The target is uS5, a protein of the bacterial small ribosomal subunit. The site is an exposed stretch of β-strand and the face of a neighbouring helix, where a cluster of valines lies among charged and polar residues.

Target sequence: MAKHLHDNQEAQKEKPEFEEVVVQVDRVTRVVKGGRRLRFRALVVVGDHKGRVGAGVAKGQEVQAAVQKAALFAKKHLITVPITENGSIPYDVTERYGASCVLLKPAAQGTSIIAGGGVRSVITLAGIENLLSKSLGSNNKVNVVMATMNALKRFNQ

Starting minibinder, 89 residues: SLLKKIERMLEKAKKEGLIQHFTIQSGGPDNSDPDPGKAVFFVLKFKDTNDNIFVNVEEIGKGKYKFKVDAKDKKDAERVKKLVEKELQ

Predicted structure:
């Protein structure tokens, strides 16, 4: 009993099962009667570093509210990536979202993650350790993250 | 400028391993701000806590700044305030 509880408390600062990364925050102004109203839009990626990852976009009157809503959406739409023994993906995939196109390629142990920021956030939170990527279209972060999510979904089919 | 000071601070902190991730609000100054270019909003995550911390820094006078920090842990809020104050002096 004490050993079991000690393992849960001892090893390192315990992280929540899902880590949340705020990839982008945009300010949106809404014109209403009586003036202007600030709204925020957040792009959030969540993952357990163990093959589960999700992404979400939401709006809120404050950034923290937008982030919380986006994180909730992301957690409701998780995917599972079959991470290989090398800490990578099984094979090359290319996927699109809007004008964005992302190519993901397996990589050997020790390569690390070669990716731009939006792609890197998804890959890191999924728990993939070695991967090559290339953005082949628009670098819009929402579209790039969603294209990456679509690419990883291919492994569940 | 305030934006460049904050960017330099965040990039330095990330390079030094103090923070693992940051996002500065994109879109720059626009008509949604009362005084465009005088405020910087960003999110950061310290390497050792994993919580997202939300920060707004607003220039309210020459060399005077207003901070709003939203963090789950009071210690993280204090860490951020000290970091920003050191950069802005």
């Amino acid at each position: 009993m004490a050993k079991h509880l000690h393992d849960n408390q001892e090893a390192q600062k315990e992280k929540p099962e899902f880590e949340e990364v705020v990839v982008q925050v945009d300010r949106v102004t809404r014109v209403v009667k009586g003036g202007r109203r600030l709204r925020f839009r957040a792009l959030v990626v969540v993952g357990d570093h163990k093959g589960r990852v999700g992404a979400g976009v939401a709006k809120g009157q404050e950034v923290q509210a937008a982030v919380q809503k986006a994180a909730l959406f992301a957690k409701k739409h998780l995917i599972t990536v079959p991470i290989t023994e090398n800490g990578s993906i099984p094979y090359d995939v290319t996927e699109r979202y809007g004008a964005s196109c992302v190519l993901l390629k397996p990589a050997a142990q020790g390569t690390s993650i070669i990716a731009g920021g939006g792609v890197r956030s998804v890959i890191t939170l999924a728990g993939i350790e070695n991967l090559l990527s290339k953005s082949l279209g628009s670098n819009n972060k929402v579209n790039v993250v969603m294209a990456t999510m679509n690419a990883l979904k291919r492994f569940n089919q | 400028s305030l934006l460049k000071k904050i960017e330099r601070m965040l990039e330095k902190a990330k390079k030094e391993g103090l923070i693992q991730h940051f996002t500065i609000q994109s879109g720059g100054p626009d008509n949604s701000d009362p005084d465009p270019g005088k405020a910087v909003f960003f999110v950061l995550k310290f390497k050792d806590t994993n919580d997202n911390i939300f920060v707004n820094v607003e220039e309210i006078g020459k060399g005077k700044y207003k901070f709003k920090v939203d963090a789950k842990d009071k210690k993280d809020a204090e860490r951020v305030k000290k970091l920003v104050e050191k950069e802005l002096q």

Every structure and binding outcome here is computed, not measured.

## Round 1

Checked in silico, Thr23 to Trp, Ser32 to Thr and Asn52 to Asp together look like a binder downgrade. No reliable complex emerges. Beforehand, Thr23 in the binder's first strand and Asn52 in a loop hydrogen-bond to the target backbone at Val22 and Glu20, respectively. A bulky indole could disrupt the first bond, and a carboxylate, lacking a donor, the second.

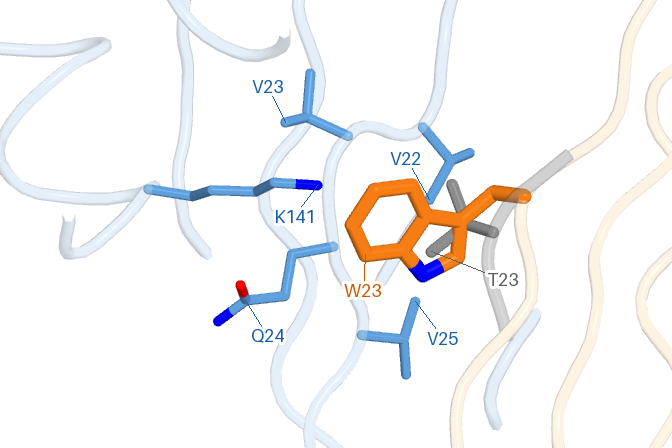
Thr23 to Trp near target Val22 and Gln24, with the old side chain gray, the new one orange and target residues blue. Throughout, dashed lines are the polar contacts of just the one model drawn; a bond that most other predictions lack is treated as absent in the text.

## Round 2

A quick computational pass on Ser32 to Glu with Val43 to Lys: the pair seems to hurt binding. Ser32 has no stable partner, while Val43, in the second strand, rests against target Val22. The variant's placement is uncertain, plausibly because lysine brings charge into that hydrophobic contact.

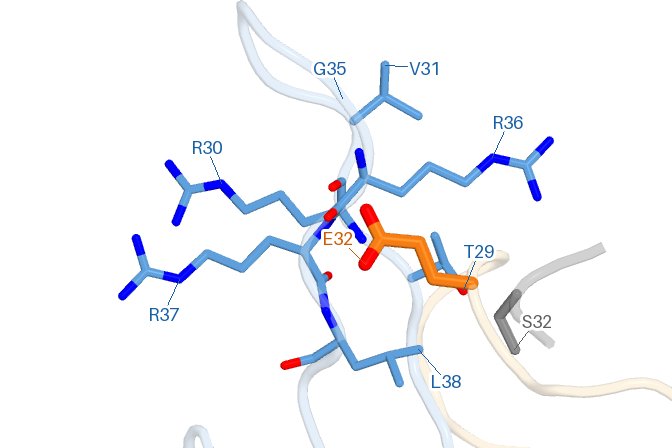
Ser32 to Glu, overlaid on the earlier pose, near target Arg30, Arg36 and Arg37.

## Round 3

Three loop replacements in the binder, Gly28 to Tyr, Asp33 to Trp and Asn50 to Glu, weaken predicted binding. Tryptophan cannot keep Asp33's salt bridge to target Arg27, and Glu50 may repel target Glu19, which Asn50 touches. Without a dependable model, the cause stays open.

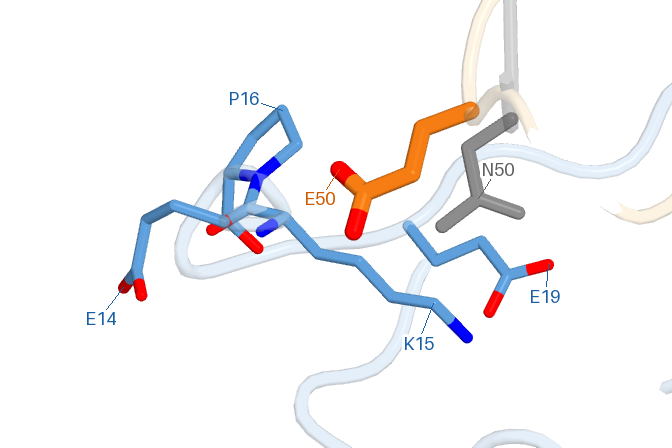
Asn50 to Glu, overlaid on the earlier pose, near target Lys15 and Glu19.

## Round 4

The Asp33 to Gln variant, set against the running best, is a stronger predicted binder, and it carries forward. This loop position gives up its salt bridge to target Arg27, and the binder shifts. Its His21 and Thr23 gain hydrogen bonds to the target backbone at Val23 and Val25, while Thr23 and Ser26 lose earlier ones. These trades do not clearly explain the gain.

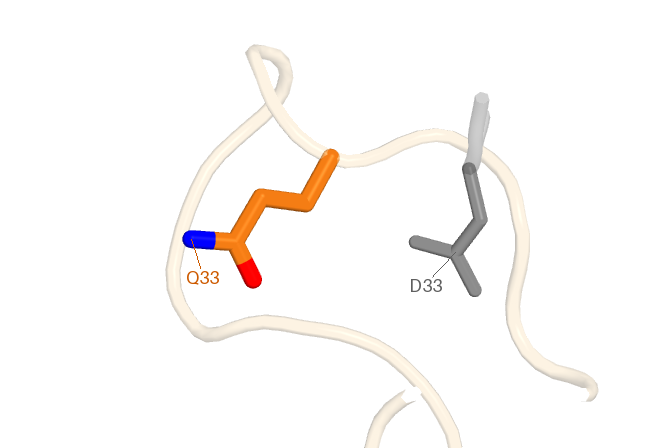
Asp33 to Gln, with the old binder overlaid on the new pose.

## Round 5

In the variant combining Gly27 to Tyr, Gln33 to Asp and Phe41 to Val, the modelled interaction is greatly strengthened. All three carry forward. The binder shifts again, and loop residue Tyr27 lies against target Arg27 and Phe40, where glycine only grazes Arg27. Val41, in the second strand, keeps the contact with target Val63 and adds Phe40. The restored Asp33 has no lasting contact. Enclosing Phe40 probably helps, though the replacements are not separated here.

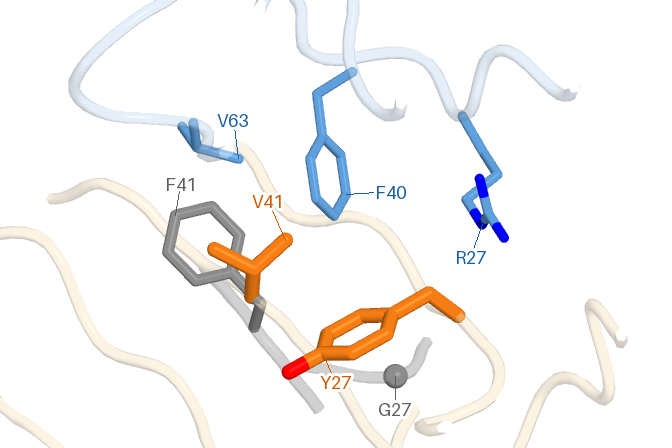
Phe41 to Val and Gly27 to Tyr beside target Arg27, Phe40 and Val63.

## Round 6

Checked in silico, Thr23 to Tyr, Asn31 to Asp and Val43 to Ile look like a major downgrade. In the running best, Thr23 and Val43 both touch target Val22. Enlarging both may crowd it, but the variant gives no trustworthy structure to inspect.

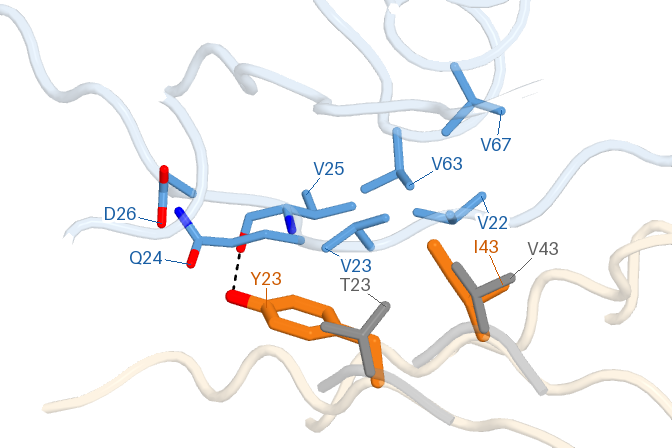
Thr23 to Tyr and Val43 to Ile around target Val22 and Gln24.

## Round 7

A quick pass on Val41 to Trp with Lys45 to Arg: predicted binding suffers badly. No clear binding mode remains. Tryptophan may overfill the space by target Phe40 and Val63. Arginine keeps the charge, but may not reproduce Lys45's salt bridge to target Glu19 and hydrogen bond to the Glu20 backbone.

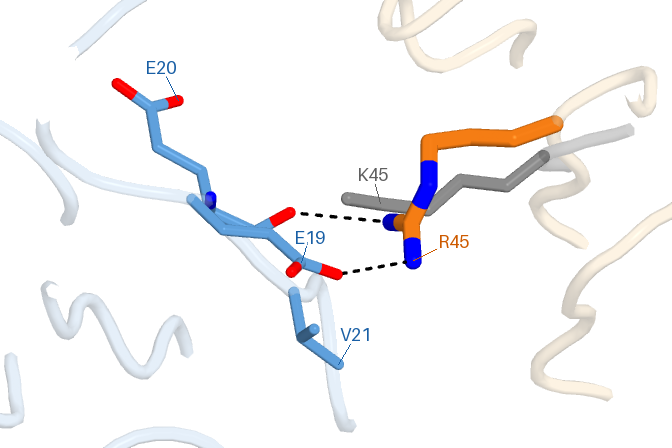
Lys45 to Arg beside target Glu19, Glu20 and Val21.

## Round 8

In the binder's loops, Asn31 to Asp, Ser32 to Asp and Asn50 to Phe leave predicted binding about as is. Asp31 forms a salt bridge with target Arg37, and position 50 trades target Glu19 for Lys15 and Pro16. These peripheral contacts bring no apparent net benefit, and none of the replacements is kept.

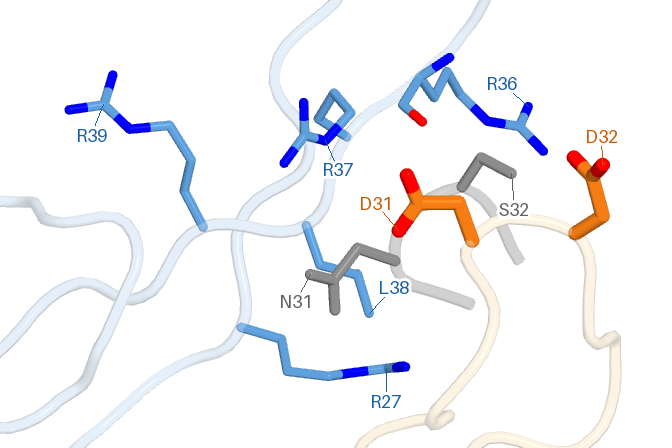
Asn31 to Asp and Ser32 to Asp near target Arg27 and Arg37.

## Round 9

The variant with Gln20 to Arg, Gln25 to Tyr and Asn31 to Met, set against the running best, is a far weaker predicted binder. It cannot be placed reliably. Gln20 and Asn31 only skim the target, whereas Gln25, in the first strand, touches target Val25 and Arg27 and hydrogen-bonds to the Val25 backbone, making its loss the likeliest cause.

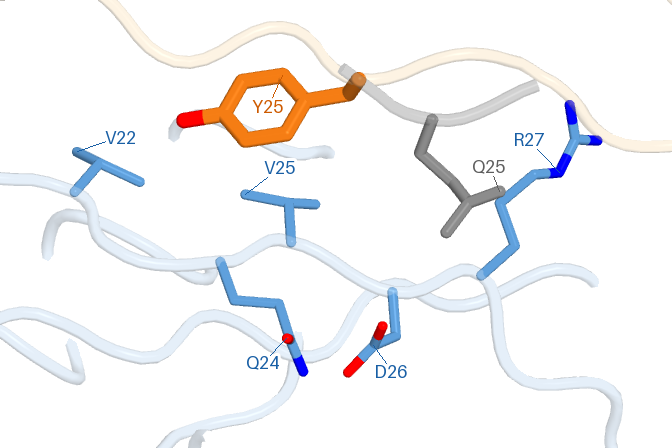
Gln25 to Tyr beside target Val25, Asp26 and Arg27.

## Round 10

With Asn50 to Arg and Phe54 to Val, the modelled interaction is greatly weakened. Phe54, in the third strand, spans Val63, Gln64 and Val67 on the target helix, but valine falls short of Val67. That lost coverage appears to outweigh Arg50's new salt bridge to target Glu19.

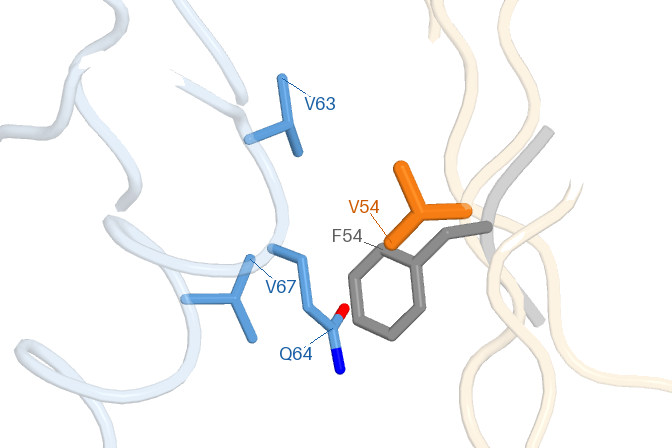
Phe54 to Val facing target Val63, Gln64 and Val67.

## Round 11

Checked in silico, His21 to Asn, Ser32 to Asp and Asn50 to Lys look like a steep downgrade. The complex is poorly defined. In the running best, first-strand His21 covers target Val21 and hydrogen-bonds to the Val22 backbone, while Asn50 touches target Glu19. Since Asp32 is tolerated in round 8, suspicion falls on the other two.

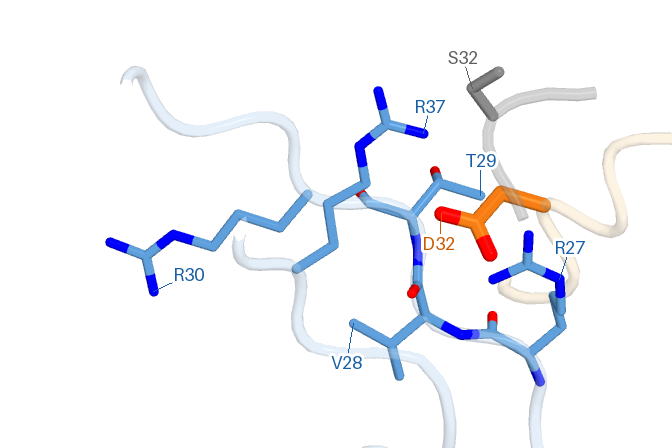
Ser32 to Asp, overlaid on the earlier pose, near target Arg27 and Arg30.

## Round 12

A quick pass on Gln20 to Lys with Asp70 to Lys: the pair seems to help predicted binding, and both carry forward. Position 20 still only brushes target Glu19, and position 70, in the fourth strand, still hydrogen-bonds to target Gln64. Binder Thr23 shifts its packing from target Val22 to Gln24 and Val25, and binder Lys45 settles against target Glu19. Added positive charge may suit the acidic end of the site, but the contacts offer no clear explanation.

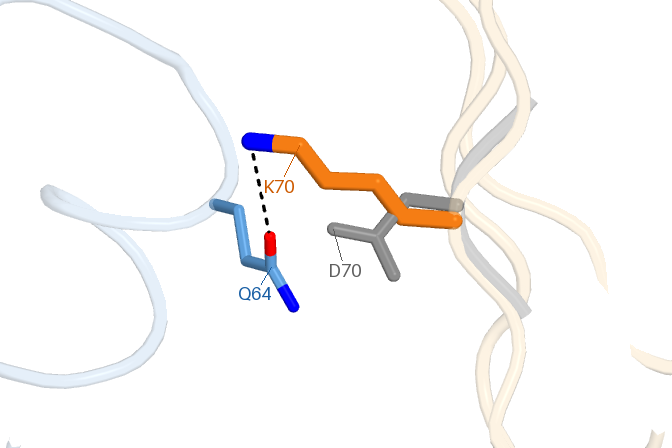
Asp70 to Lys beside target Gln64.

## Round 13

A single loop replacement in the binder, Tyr27 to His, sharply weakens predicted binding. Histidine merely grazes target Arg27, and both it and binder Val41 lose touch with target Phe40. New contacts, including binder Gln25 against Phe40, do not compensate. The larger ring seems necessary to hold this hydrophobic cluster together.

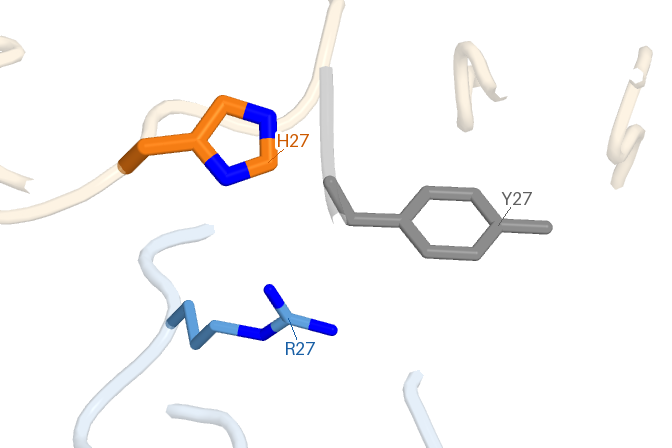
Tyr27 to His near target Arg27, with the old binder overlaid on the new pose.

## Round 14

The Val41 to Leu and Phe54 to Leu variant, set against the running best, is a much weaker predicted binder. It finds no convincing fit. The original pair covers target Phe40, Val63, Gln64 and Val67. Leucine is also hydrophobic, so shape probably matters at one or both positions.

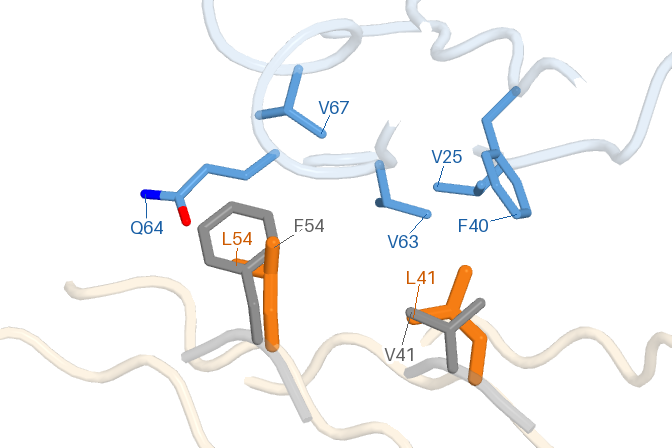
Phe54 to Leu and Val41 to Leu near target Phe40, Val63 and Val67.

## Round 15

In the His21 to Asn variant, the computed interaction is severely weakened. Asparagine keeps neither the contact with target Val21 nor the hydrogen bond to the Val22 backbone. Histidine's ring apparently supplies reach and surface that the short amide lacks. This replacement alone could account for round 11.

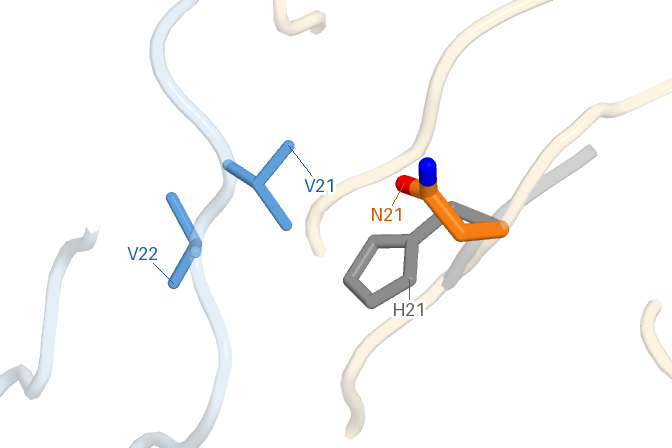
His21 to Asn beside target Val21 and Val22.

## Round 16

Checked in silico, Lys20 to Glu looks like a wash, so Lys20 stays. Its faint contact with target Glu19 disappears, and binder Lys45 loses some packing. Tolerance of a charge reversal suggests that position 20 matters little, pointing indirectly to Lys70 in round 12.

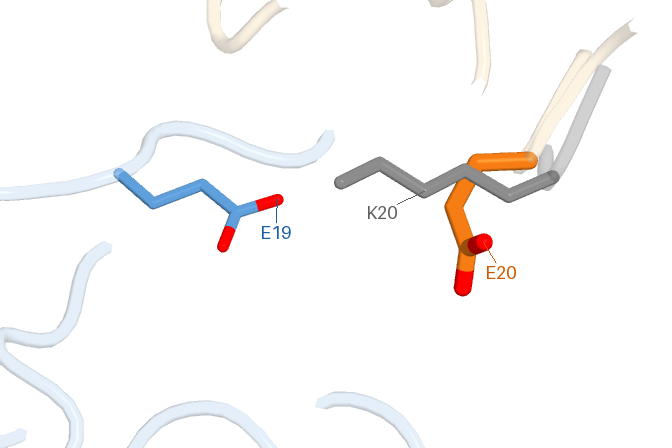
Lys20 to Glu near target Glu19.

## Round 17

A quick pass on Asp30 to Ala, Lys45 to His and Phe54 to His: predicted binding falls steeply. The binder's position is unresolved. Asp30 has no regular contact to lose, but His45 is probably too short and weakly charged for target Glu19, and His54 may be too polar for the target's helix valines.

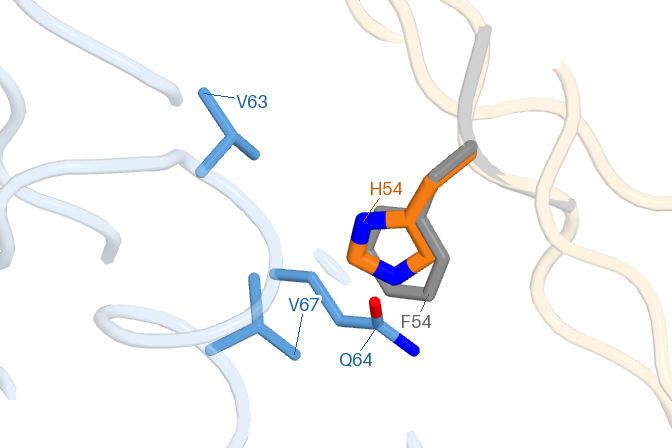
Phe54 to His, overlaid on the earlier pose, facing target Val63, Gln64 and Val67.

## The overall best

The round 12 design is the overall best, with a confidently modelled interface and far better predicted binding than the start. It carries Gln20 to Lys, Gly27 to Tyr, Phe41 to Val and Asp70 to Lys.

Final sequence: SLLKKIERMLEKAKKEGLIKHFTIQSYGPDNSDPDPGKAVVFVLKFKDTNDNIFVNVEEIGKGKYKFKVKAKDKKDAERVKKLVEKELQ

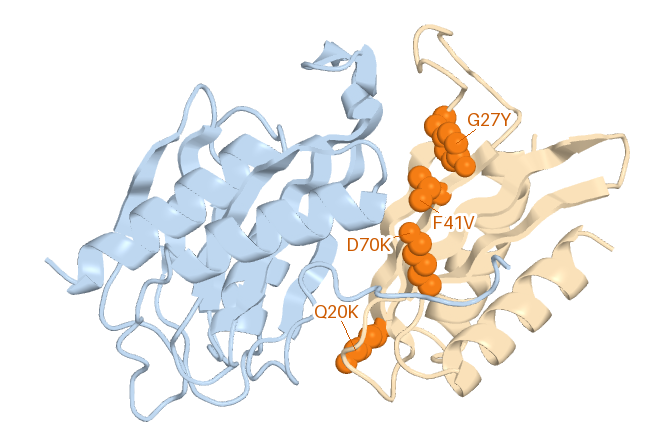
The final complex, target pale blue and binder pale orange, with side chains that differ from the start as orange spheres.

The predictions favor a binder that hydrogen-bonds to the target's exposed strand backbone and covers the adjacent hydrophobic patch. Binder His21, Thr23, Gln25, Lys45 and Asn52 supply those bonds, with Lys45 also pairing with target Glu19. The patch suits a large aromatic at binder position 27 for target Phe40, phenylalanine at 54 for the helix, and compact valines at 41 and 43. Lysine at 70 appears useful beside target Gln64. Single replacements support His21 and Tyr27, while the other preferences are inferred from combinations.

Binder position 20 accepts either charge, and loop positions 31, 32 and 50 tolerate some change without evident gain. The predictions argue against smaller side chains at 21, 27 or 54, added bulk at 23, 25, 41 or 43, charge at 43, and replacing Lys45.